Antibody Fv design against a phospholipase A2

The target was phospholipase A2 from Engystomops pustulosus, with the sequence: MVVGAQATTLQFTEMINQMTKRSAVAYAFYGCHCGLGKKGVPLDAIDRCCHRQDCCYEELRQRGCFPITQTYKFSISLGTVVCDDTDLNGCARLTCLCDQRASLCFDQFDNYFSKSNSYNILRLNCRGNEPPCEL

The starting Fv had a heavy chain (HC) and a light chain (LC), each numbered sequentially: VH: EVQLQQSGPELVKPGASVKMSCKASGYNSDETEYHWVKQKPGQGLEWIGFILFKFDIIKYNEKFKGKATLTSDKSSSTAYMELSSLTSKDSAVYYCARDDEDNDTIAYWGQGTTLTVSS VL: DVLMTQTPLSLPVSLGDQASISCRSSQSQSWGGGGYDLEWYLQKPGQSPKLLIYKISNRASGVPDRFSGSGSGTDFTLKISRVEAEDLGVYYCFQKNNFTSTFGGGTKLEIK

Modelled complex:
Amino acid sequence: MVVGAQATTLQFTEMINQMTKRSAVAYAFYGCHCGLGKKGVPLDAIDRCCHRQDCCYEELRQRGCFPITQTYKFSISLGTVVCDDTDLNGCARLTCLCDQRASLCFDQFDNYFSKSNSYNILRLNCRGNEPPCEL
Amino acid sequence: EVQLQQSGPELVKPGASVKMSCKASGYNSDETEYHWVKQKPGQGLEWIGFILFKFDIIKYNEKFKGKATLTSDKSSSTAYMELSSLTSKDSAVYYCARDDEDNDTIAYWGQGTTLTVSS
Amino acid sequence: DVLMTQTPLSLPVSLGDQASISCRSSQSQSWGGGGYDLEWYLQKPGQSPKLLIYKISNRASGVPDRFSGSGSGTDFTLKISRVEAEDLGVYYCFQKNNFTSTFGGGTKLEIK
């Protein structure tokens, strides 16, 4: 249940919709690490995509970016995401790269997609120690 | 190619309950969402809820909680909706619909079941 | 709940005209708890609804290219570039999210 909407990144929603056969909604509460509530061992390959995105976002927060509210420019070219912001070290470009990796990861591992994990809203099965961010 | 066959029209009195069915033919998967939609005569579409056969996932429009109960029978590939405490406001056509596994859209629709609640 | 408001309620056109139908949501289409998918359906007289557009702009199988969808955030549009007699009926926008789904109120496309 959503209590009021806040704009986050419309670009990431659009990116998922263009890069995967599924709606971005399918990933909004997927597993233990997609969307809200981040704890425990990722449930599958899709959930690991989100865990990596969380790590990517945390790195950006440490450098002073706010990835959840960051707008950016992207396009689809030759079946893949192109990040179009020209400042290679700017928050817009770097946030786009985090989202690009996540959306490509979702598409790459679509064969593992599970509707039971897509509806894991309550996160009652999210247990164990969250793995460290990958180096 | 999925086809959905819904049960026939129902004429019932106020206060009764009714249970309608929606049987799928063709390919059947336990990760398929069955949606139910209400349409009063001359009016628009109203989403009731869905059931996902796998693992007791059921979602309702808040307006229909307590009115509608969604169940399923995997062995016969049949989804059911029961409407309770019927009034004339429940007179409508009720559609079942099923998602498409390839793109998660609600692409397959039954023919509708007409319910008339009349004293 | 995401509320979907369609305009106009009735759209009289001549055959061959362009038609444009608007759908506005009460919440922005965004990642996380506020996200939803946007679809368009046509219900012809006496028939079940039929999917036309999904993910805002993707045409469903068998839908002619005179139908196009666009929009983002809260504002979405369905366009028919050249209305034909077979296009008559009621058009609905539809939002789908992880909790609930909502139809718009409908737009009746009719020949003048």

All structures and binding outcomes came from computation rather than experiment.

The first candidate, LC Trp31→Phe, ranked about level with the starting design, which remained the incumbent. The tryptophan had packed against target Phe12, Ile16, Ala24, Tyr27 and Ala28, with a backbone hydrogen bond to Thr13. The phenylalanine held no steady contact, while HC Glu33 gained packing on target Tyr119. The contacts did not explain why so large a loss cost so little.

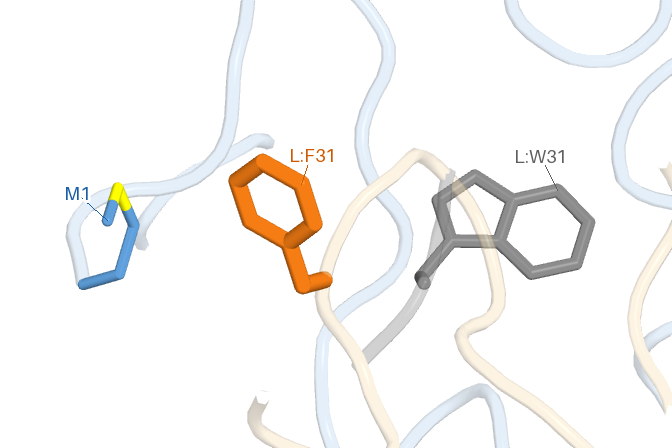
LC Trp31→Phe near target Met1, with the old binder laid onto the new pose (old side chain gray, new one orange, target blue). The close-ups each come from a single predicted structure, whose polar contacts are dashed; a bond that most other predictions lack is treated as absent in the text.

HC Leu52→Trp was predicted to impair binding severely. The leucine, in CDR-H2, had rested against target Lys115, and with tryptophan there the complex could not be modelled reliably. Crowding by the indole was possible, but no trustworthy structure showed it.

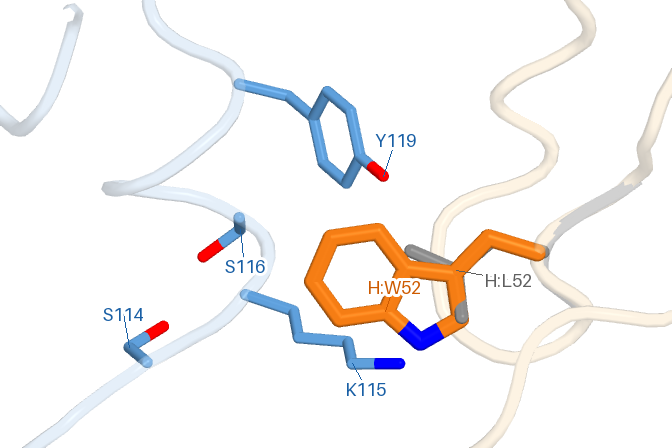
HC Leu52→Trp laid onto the earlier pose, beside target Ser114, Lys115, Ser116 and Tyr119.

At the same position, HC Leu52→Gln also ranked far worse and gave no dependable pose. Glutamine is close to leucine in size, so bulk was an unlikely cause here. A polar amide may have been a poor partner for the aliphatic stem of target Lys115.

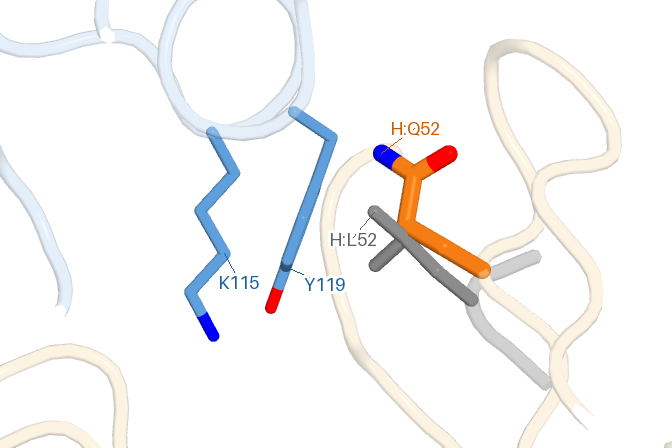
HC Leu52→Gln with target Lys115 and Tyr119.

Combining HC Phe50→Leu, Leu52→Phe and Ile57→Val left predicted binding essentially unchanged, and the incumbent stayed. HC Phe52 reached beyond target Lys115 to Ser116 and Tyr119, and HC Glu31 and Lys54 gained hydrogen bonds to target Ser116. In exchange, HC Leu50 only grazed target Tyr119, HC Val57 no longer reached target Ser116, and some LC packing was lost. An aromatic ring was thus tolerated at HC position 52, perhaps because its neighbours had become smaller.

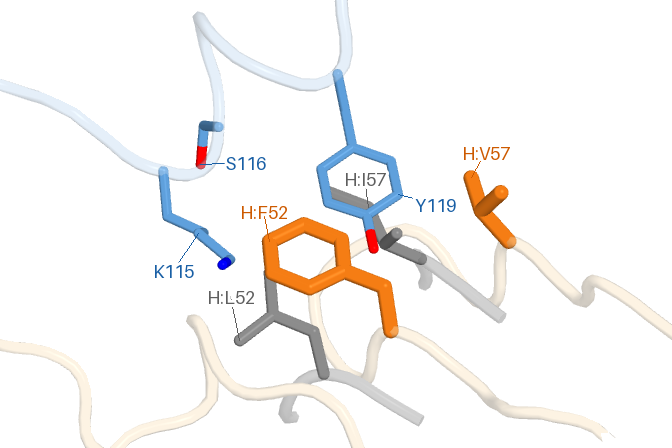
HC Leu52→Phe and Ile57→Val with target Lys115, Ser116 and Tyr119.

The candidate bearing HC Phe50→Tyr was expected to be a much weaker binder. The phenylalanine had packed against target Tyr119, and adding one hydroxyl left the binding mode uncertain. Since leucine had been tolerated in combination, the site may have favored a nonpolar side chain and offered a hydroxyl neither room nor a partner.

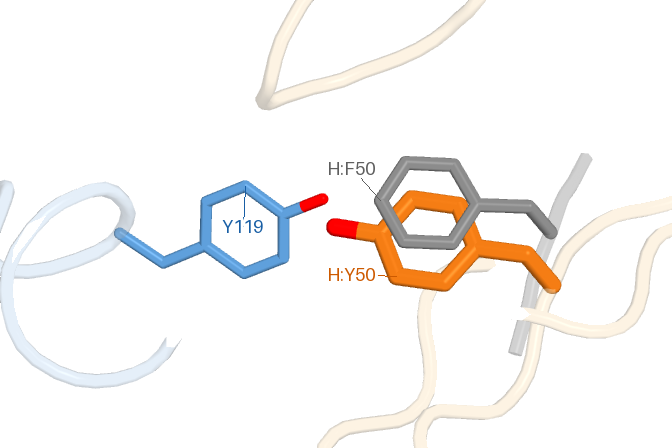
HC Phe50→Tyr beside target Tyr119.

With HC Glu33→Phe, predicted binding was far weaker. This CDR-H1 glutamate had formed a salt bridge with target Lys115 and a hydrogen bond with target Tyr119. A phenyl ring can supply neither, which plausibly explained why no convincing complex emerged.

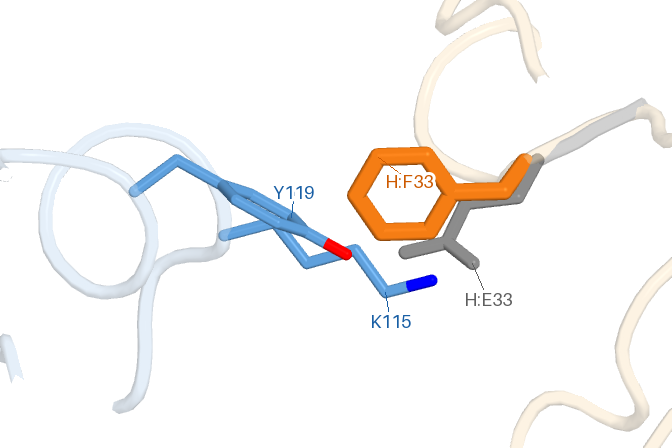
HC Glu33→Phe laid onto the earlier pose, with target Lys115 and Tyr119.

HC Phe55→Asp was predicted to improve binding, and this candidate became the incumbent. The CDR-H2 phenylalanine had scarcely reached target Ser116, whereas aspartate formed a hydrogen bond with it. A small hydrogen-bond acceptor probably suited the serine better than a hydrophobic ring. Elsewhere, HC Glu33 gained packing on target Tyr119 and LC Asp37 a hydrogen bond to target Ser23, while HC Glu31 stopped packing against target Lys115.

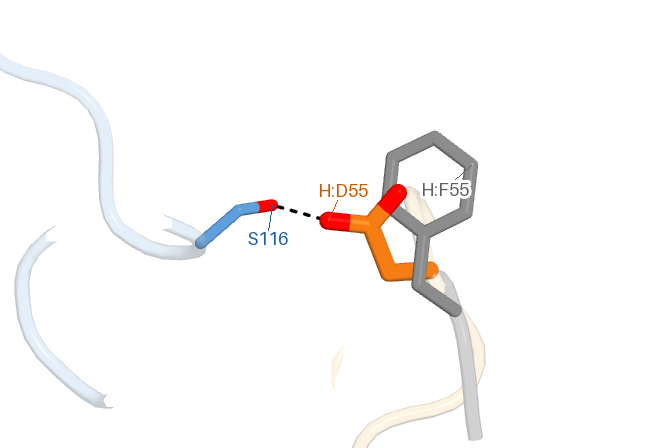
HC Phe55→Asp beside target Ser116.

The next candidate joined HC Leu52→Trp with LC Gly32→Phe and Gly33→Asp, and ranked worse than the new incumbent. This time HC Trp52 lay against target Lys115 and Ser116. In CDR-L1, LC Phe32 turned glancing contacts into packing on target Thr9, Gly35, Leu36 and Ile68, while LC Asp33 brushed target Phe29. However, HC Glu31 lost its hydrogen bond to the target Lys115 backbone, HC Ile57 its packing on target Ser116, and HC Asp104 its salt bridge with target Arg22. These losses may have outweighed the new packing, although no single substitution could be blamed.

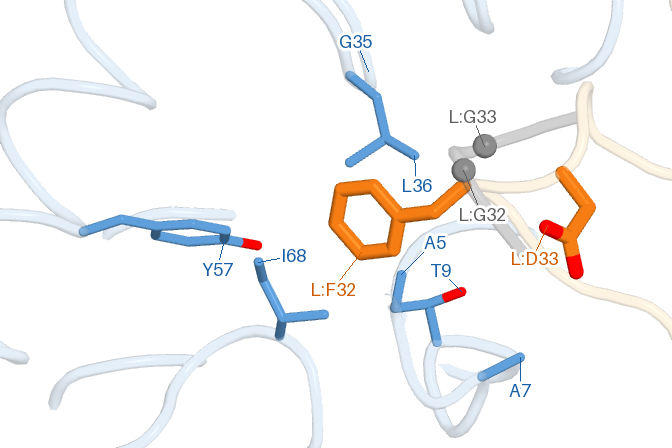
LC Gly32→Phe and Gly33→Asp among target Thr9, Gly35, Leu36, Tyr57 and Ile68.

Predicted binding was stronger with LC Ser30→Gly, Trp31→Phe and Gly32→Phe, and all three were carried forward. In the incumbent, LC Trp31 had left its starting site and only skimmed target Val3 and Gln6. LC Phe31 reoccupied that site, against target Phe12, Ile16, Ala24, Tyr27 and Ala28, with a backbone hydrogen bond to Thr13. LC Phe32 covered target Phe12, Gly35, Leu36, Tyr57 and Ile68, so two rings now met a largely hydrophobic surface. LC Gly30 made little contact but may have helped the loop bend. Because LC Trp31→Phe alone had been neutral, any benefit from it apparently depended on context.

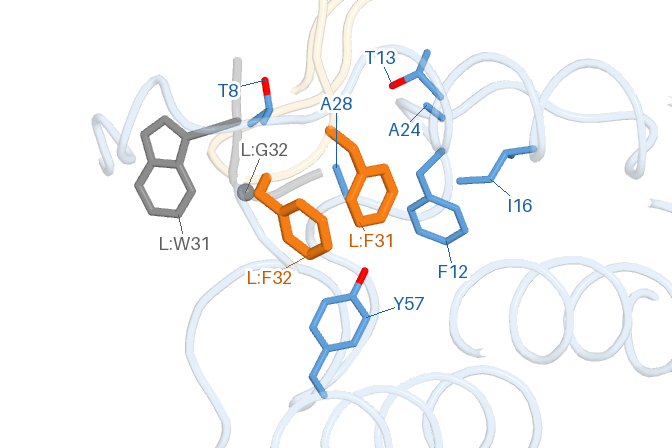
LC Trp31→Phe and Gly32→Phe near target Phe12, Thr13, Ile16, Ala24, Ala28 and Tyr57, with the old binder laid onto the new pose.

HC Glu33→Leu together with LC Gly33→Pro and Gly35→Tyr was predicted to impair binding. HC Leu33 still packed against target Tyr119 but gave up both the hydrogen bond to it and the salt bridge with target Lys115. LC Tyr35 settled on target Ala28, and LC Pro33 hardly met target Leu10. The pose shifted, and LC Phe31 lost target Phe12, Ile16 and Tyr27. Either the missing charge or the disturbed aromatic packing could have been responsible.

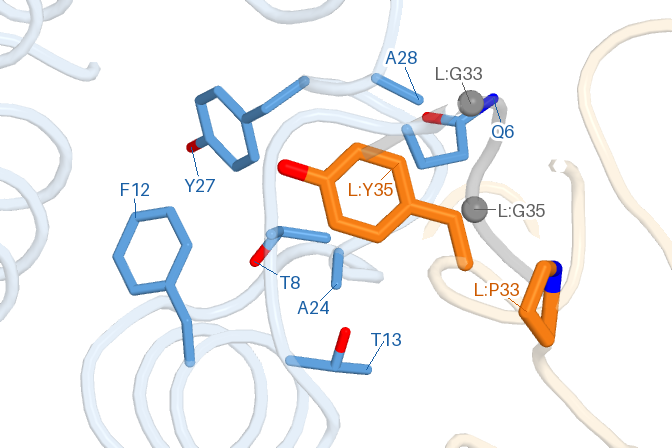
LC Gly35→Tyr and Gly33→Pro near target Phe12, Thr13, Ala24, Tyr27 and Ala28.

The single substitution HC Asp102→Thr ranked worse. In the incumbent, this CDR-H3 aspartate had formed a salt bridge with target Lys21, which the neutral threonine barely reached. No other contact changed, so the lost charge pair was the likeliest cause.

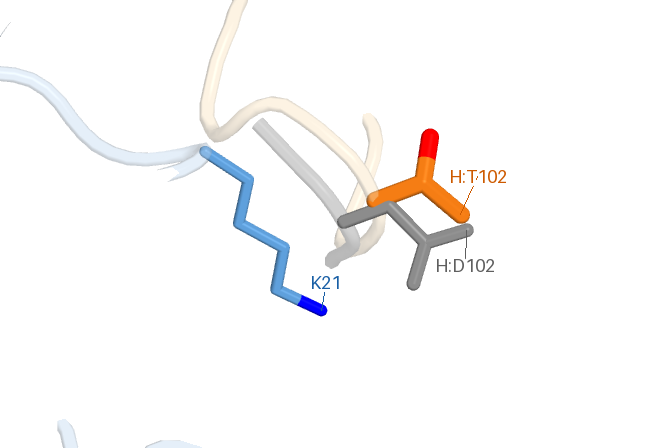
HC Asp102→Thr beside target Lys21.

A candidate with LC Gln29→Asn, Gly33→Asp and Gly35→Ala was expected to be a stronger binder and replaced the incumbent. All three positions had previously made little or no contact. Now the backbone of LC Asn29 hydrogen-bonded to target Thr13, LC Asp33 hydrogen-bonded to target Thr9, and LC Ala35 packed against target Ala24. LC Asn98 also gained contacts with target Ser118 and Tyr119, and HC Asp104 took over packing on target Lys115 from HC Glu33. Compact side chains seemed to fit the helical surface around the aromatic pair, although their contributions were not separated.

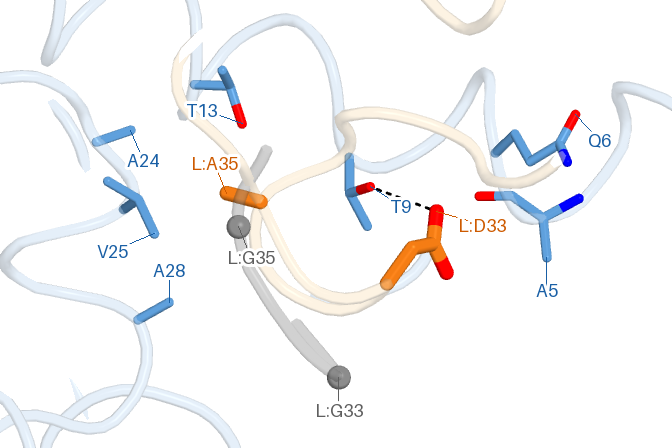
LC Gly35→Ala and Gly33→Asp with target Thr9, Thr13, Ala24, Val25 and Ala28.

Introducing HC Glu33→Gln, HC Asn103→Leu and LC Tyr36→Trp weakened predicted binding. HC Gln33 kept the hydrogen bond to target Tyr119 but, being neutral, lost the salt bridge with target Lys115. The other two positions remained marginal to the interface. HC Asp104 also lost its salt bridge with target Arg22, and LC Asn98 its hydrogen bond to the target Val25 backbone. The result was consistent with a need for negative charge at HC position 33, without isolating it.

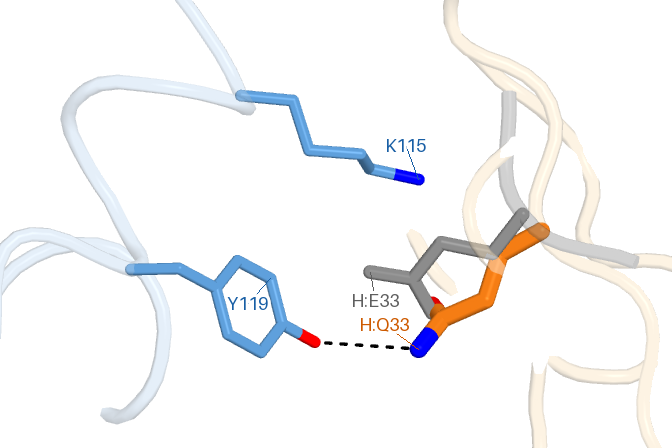
HC Glu33→Gln with target Lys115 and Tyr119.

LC Asp33→Lys, Tyr36→Phe and Asp37→Ser together ranked about the same as the incumbent and were not retained. LC Lys33 traded the hydrogen bond with target Thr9 for packing on Gln6, LC Ser37 loosened the contact with target Ser23, and LC Phe36 stayed peripheral. LC Ala35 moved its packing from target Ala24 to Val25. Tolerance of a charge reversal suggested that this edge of the loop did not depend on a particular charge.

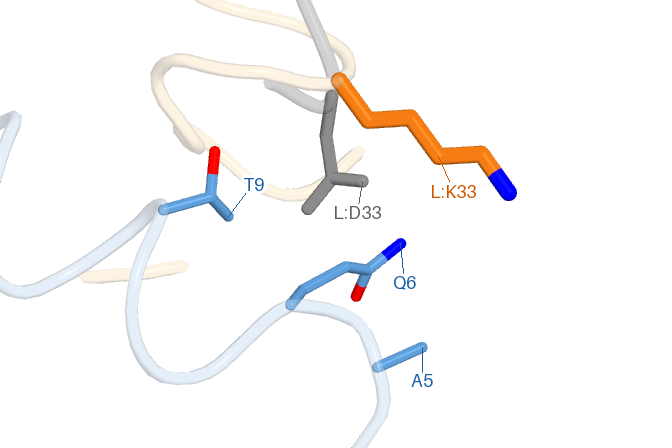
LC Asp33→Lys with target Ala5, Gln6 and Thr9.

HC Asp102→Glu with LC Phe31→Leu and Asp37→Trp was predicted to impair binding greatly. The pose shifted, and LC Leu31 touched only target Ala5, abandoning the hydrophobic patch that phenylalanine had occupied. LC Asn29 lost its hydrogen bond to target Thr13, and LC Phe32 its packing on target Thr9. HC Glu102 held target Lys21 through a backbone hydrogen bond instead of a salt bridge, while LC Trp37 kept the packing on target Ser23. Displacement of CDR-L1 and loss of the charge pair may both have contributed.

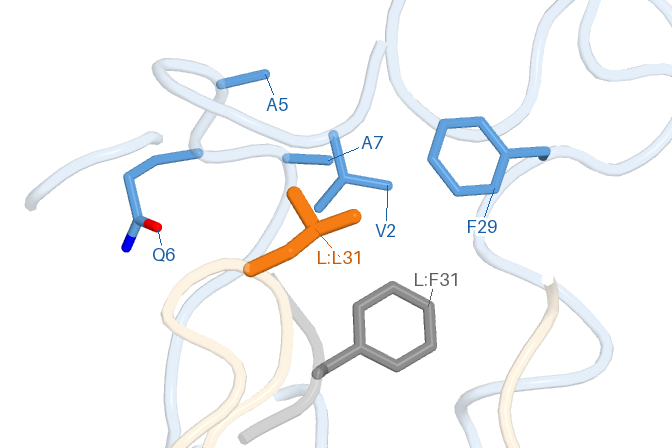
LC Phe31→Leu near target Val2, Ala5, Gln6, Ala7 and Phe29, with the old binder laid onto the new pose.

HC Asp102→Glu combined with LC Gly30→Leu and Phe31→Gln likewise ranked far worse. Here HC Glu102 preserved the salt bridge with target Lys21, and LC Leu30 gained packing on target Leu10. LC Gln31, however, only grazed target Thr8 and Thr13, and LC Asn29 again lost its hydrogen bond. LC Phe32 moved onto target Phe12 and Ile16, evidently without compensating. With that salt bridge intact, the rearranged CDR-L1 was the more probable cause.

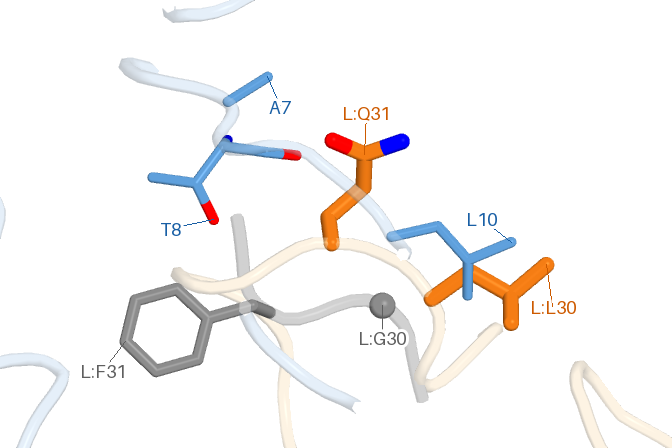
LC Phe31→Gln and Gly30→Leu near target Ala7, Thr8 and Leu10, with the old binder laid onto the new pose.

The best design therefore carried HC Phe55→Asp and LC Gln29→Asn, Ser30→Gly, Trp31→Phe, Gly32→Phe, Gly33→Asp and Gly35→Ala. It ranked far better than the starting Fv, and its interface was predicted with confidence.

Its sequence was: VH: EVQLQQSGPELVKPGASVKMSCKASGYNSDETEYHWVKQKPGQGLEWIGFILFKDDIIKYNEKFKGKATLTSDKSSSTAYMELSSLTSKDSAVYYCARDDEDNDTIAYWGQGTTLTVSS VL: DVLMTQTPLSLPVSLGDQASISCRSSQSNGFFDGAYDLEWYLQKPGQSPKLLIYKISNRASGVPDRFSGSGSGTDFTLKISRVEAEDLGVYYCFQKNNFTSTFGGGTKLEIK

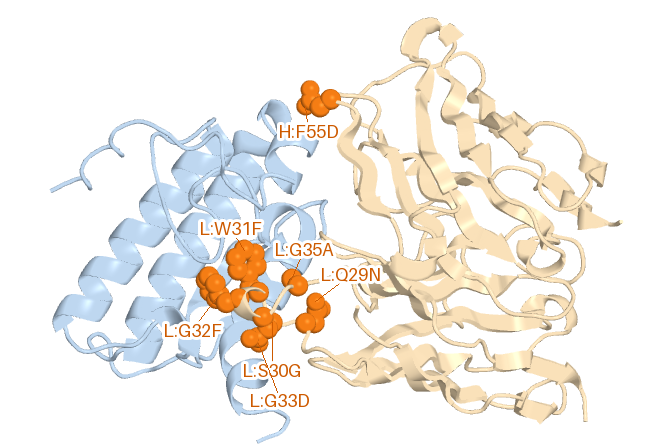
The whole final complex, with the target pale blue, the binder pale orange and side chains that differ from the start as orange spheres.

Overall, the predictions favored a binder that met two chemically different surfaces. The target's basic residues called for carboxylates: HC Glu33, Asp99 and Asp104 at target Lys115, HC Asp102 at target Lys21, and HC Asp104 again at target Arg22. Beside these, the models favored nonpolar side chains at HC positions 50, 52 and 57 against target Lys115 and Tyr119, and a small hydrogen-bond acceptor at HC position 55 for target Ser116. The hydrophobic surface around target Phe12, Ile16, Tyr27, Leu36 and Ile68 was best matched by LC Phe31 and Phe32, set among compact residues in a loop that hydrogen-bonded to target Thr9 and Thr13. LC Lys55, Asn98 and Phe99 added contacts but were never varied, while LC positions 33, 36 and 37 tolerated one joint change.

The predictions disfavored removing the charge at HC position 33 or 102, tyrosine at HC position 50, and tryptophan or glutamine at HC position 52. They also disfavored replacing LC Phe31 with leucine or glutamine, although that evidence came only from combined substitutions.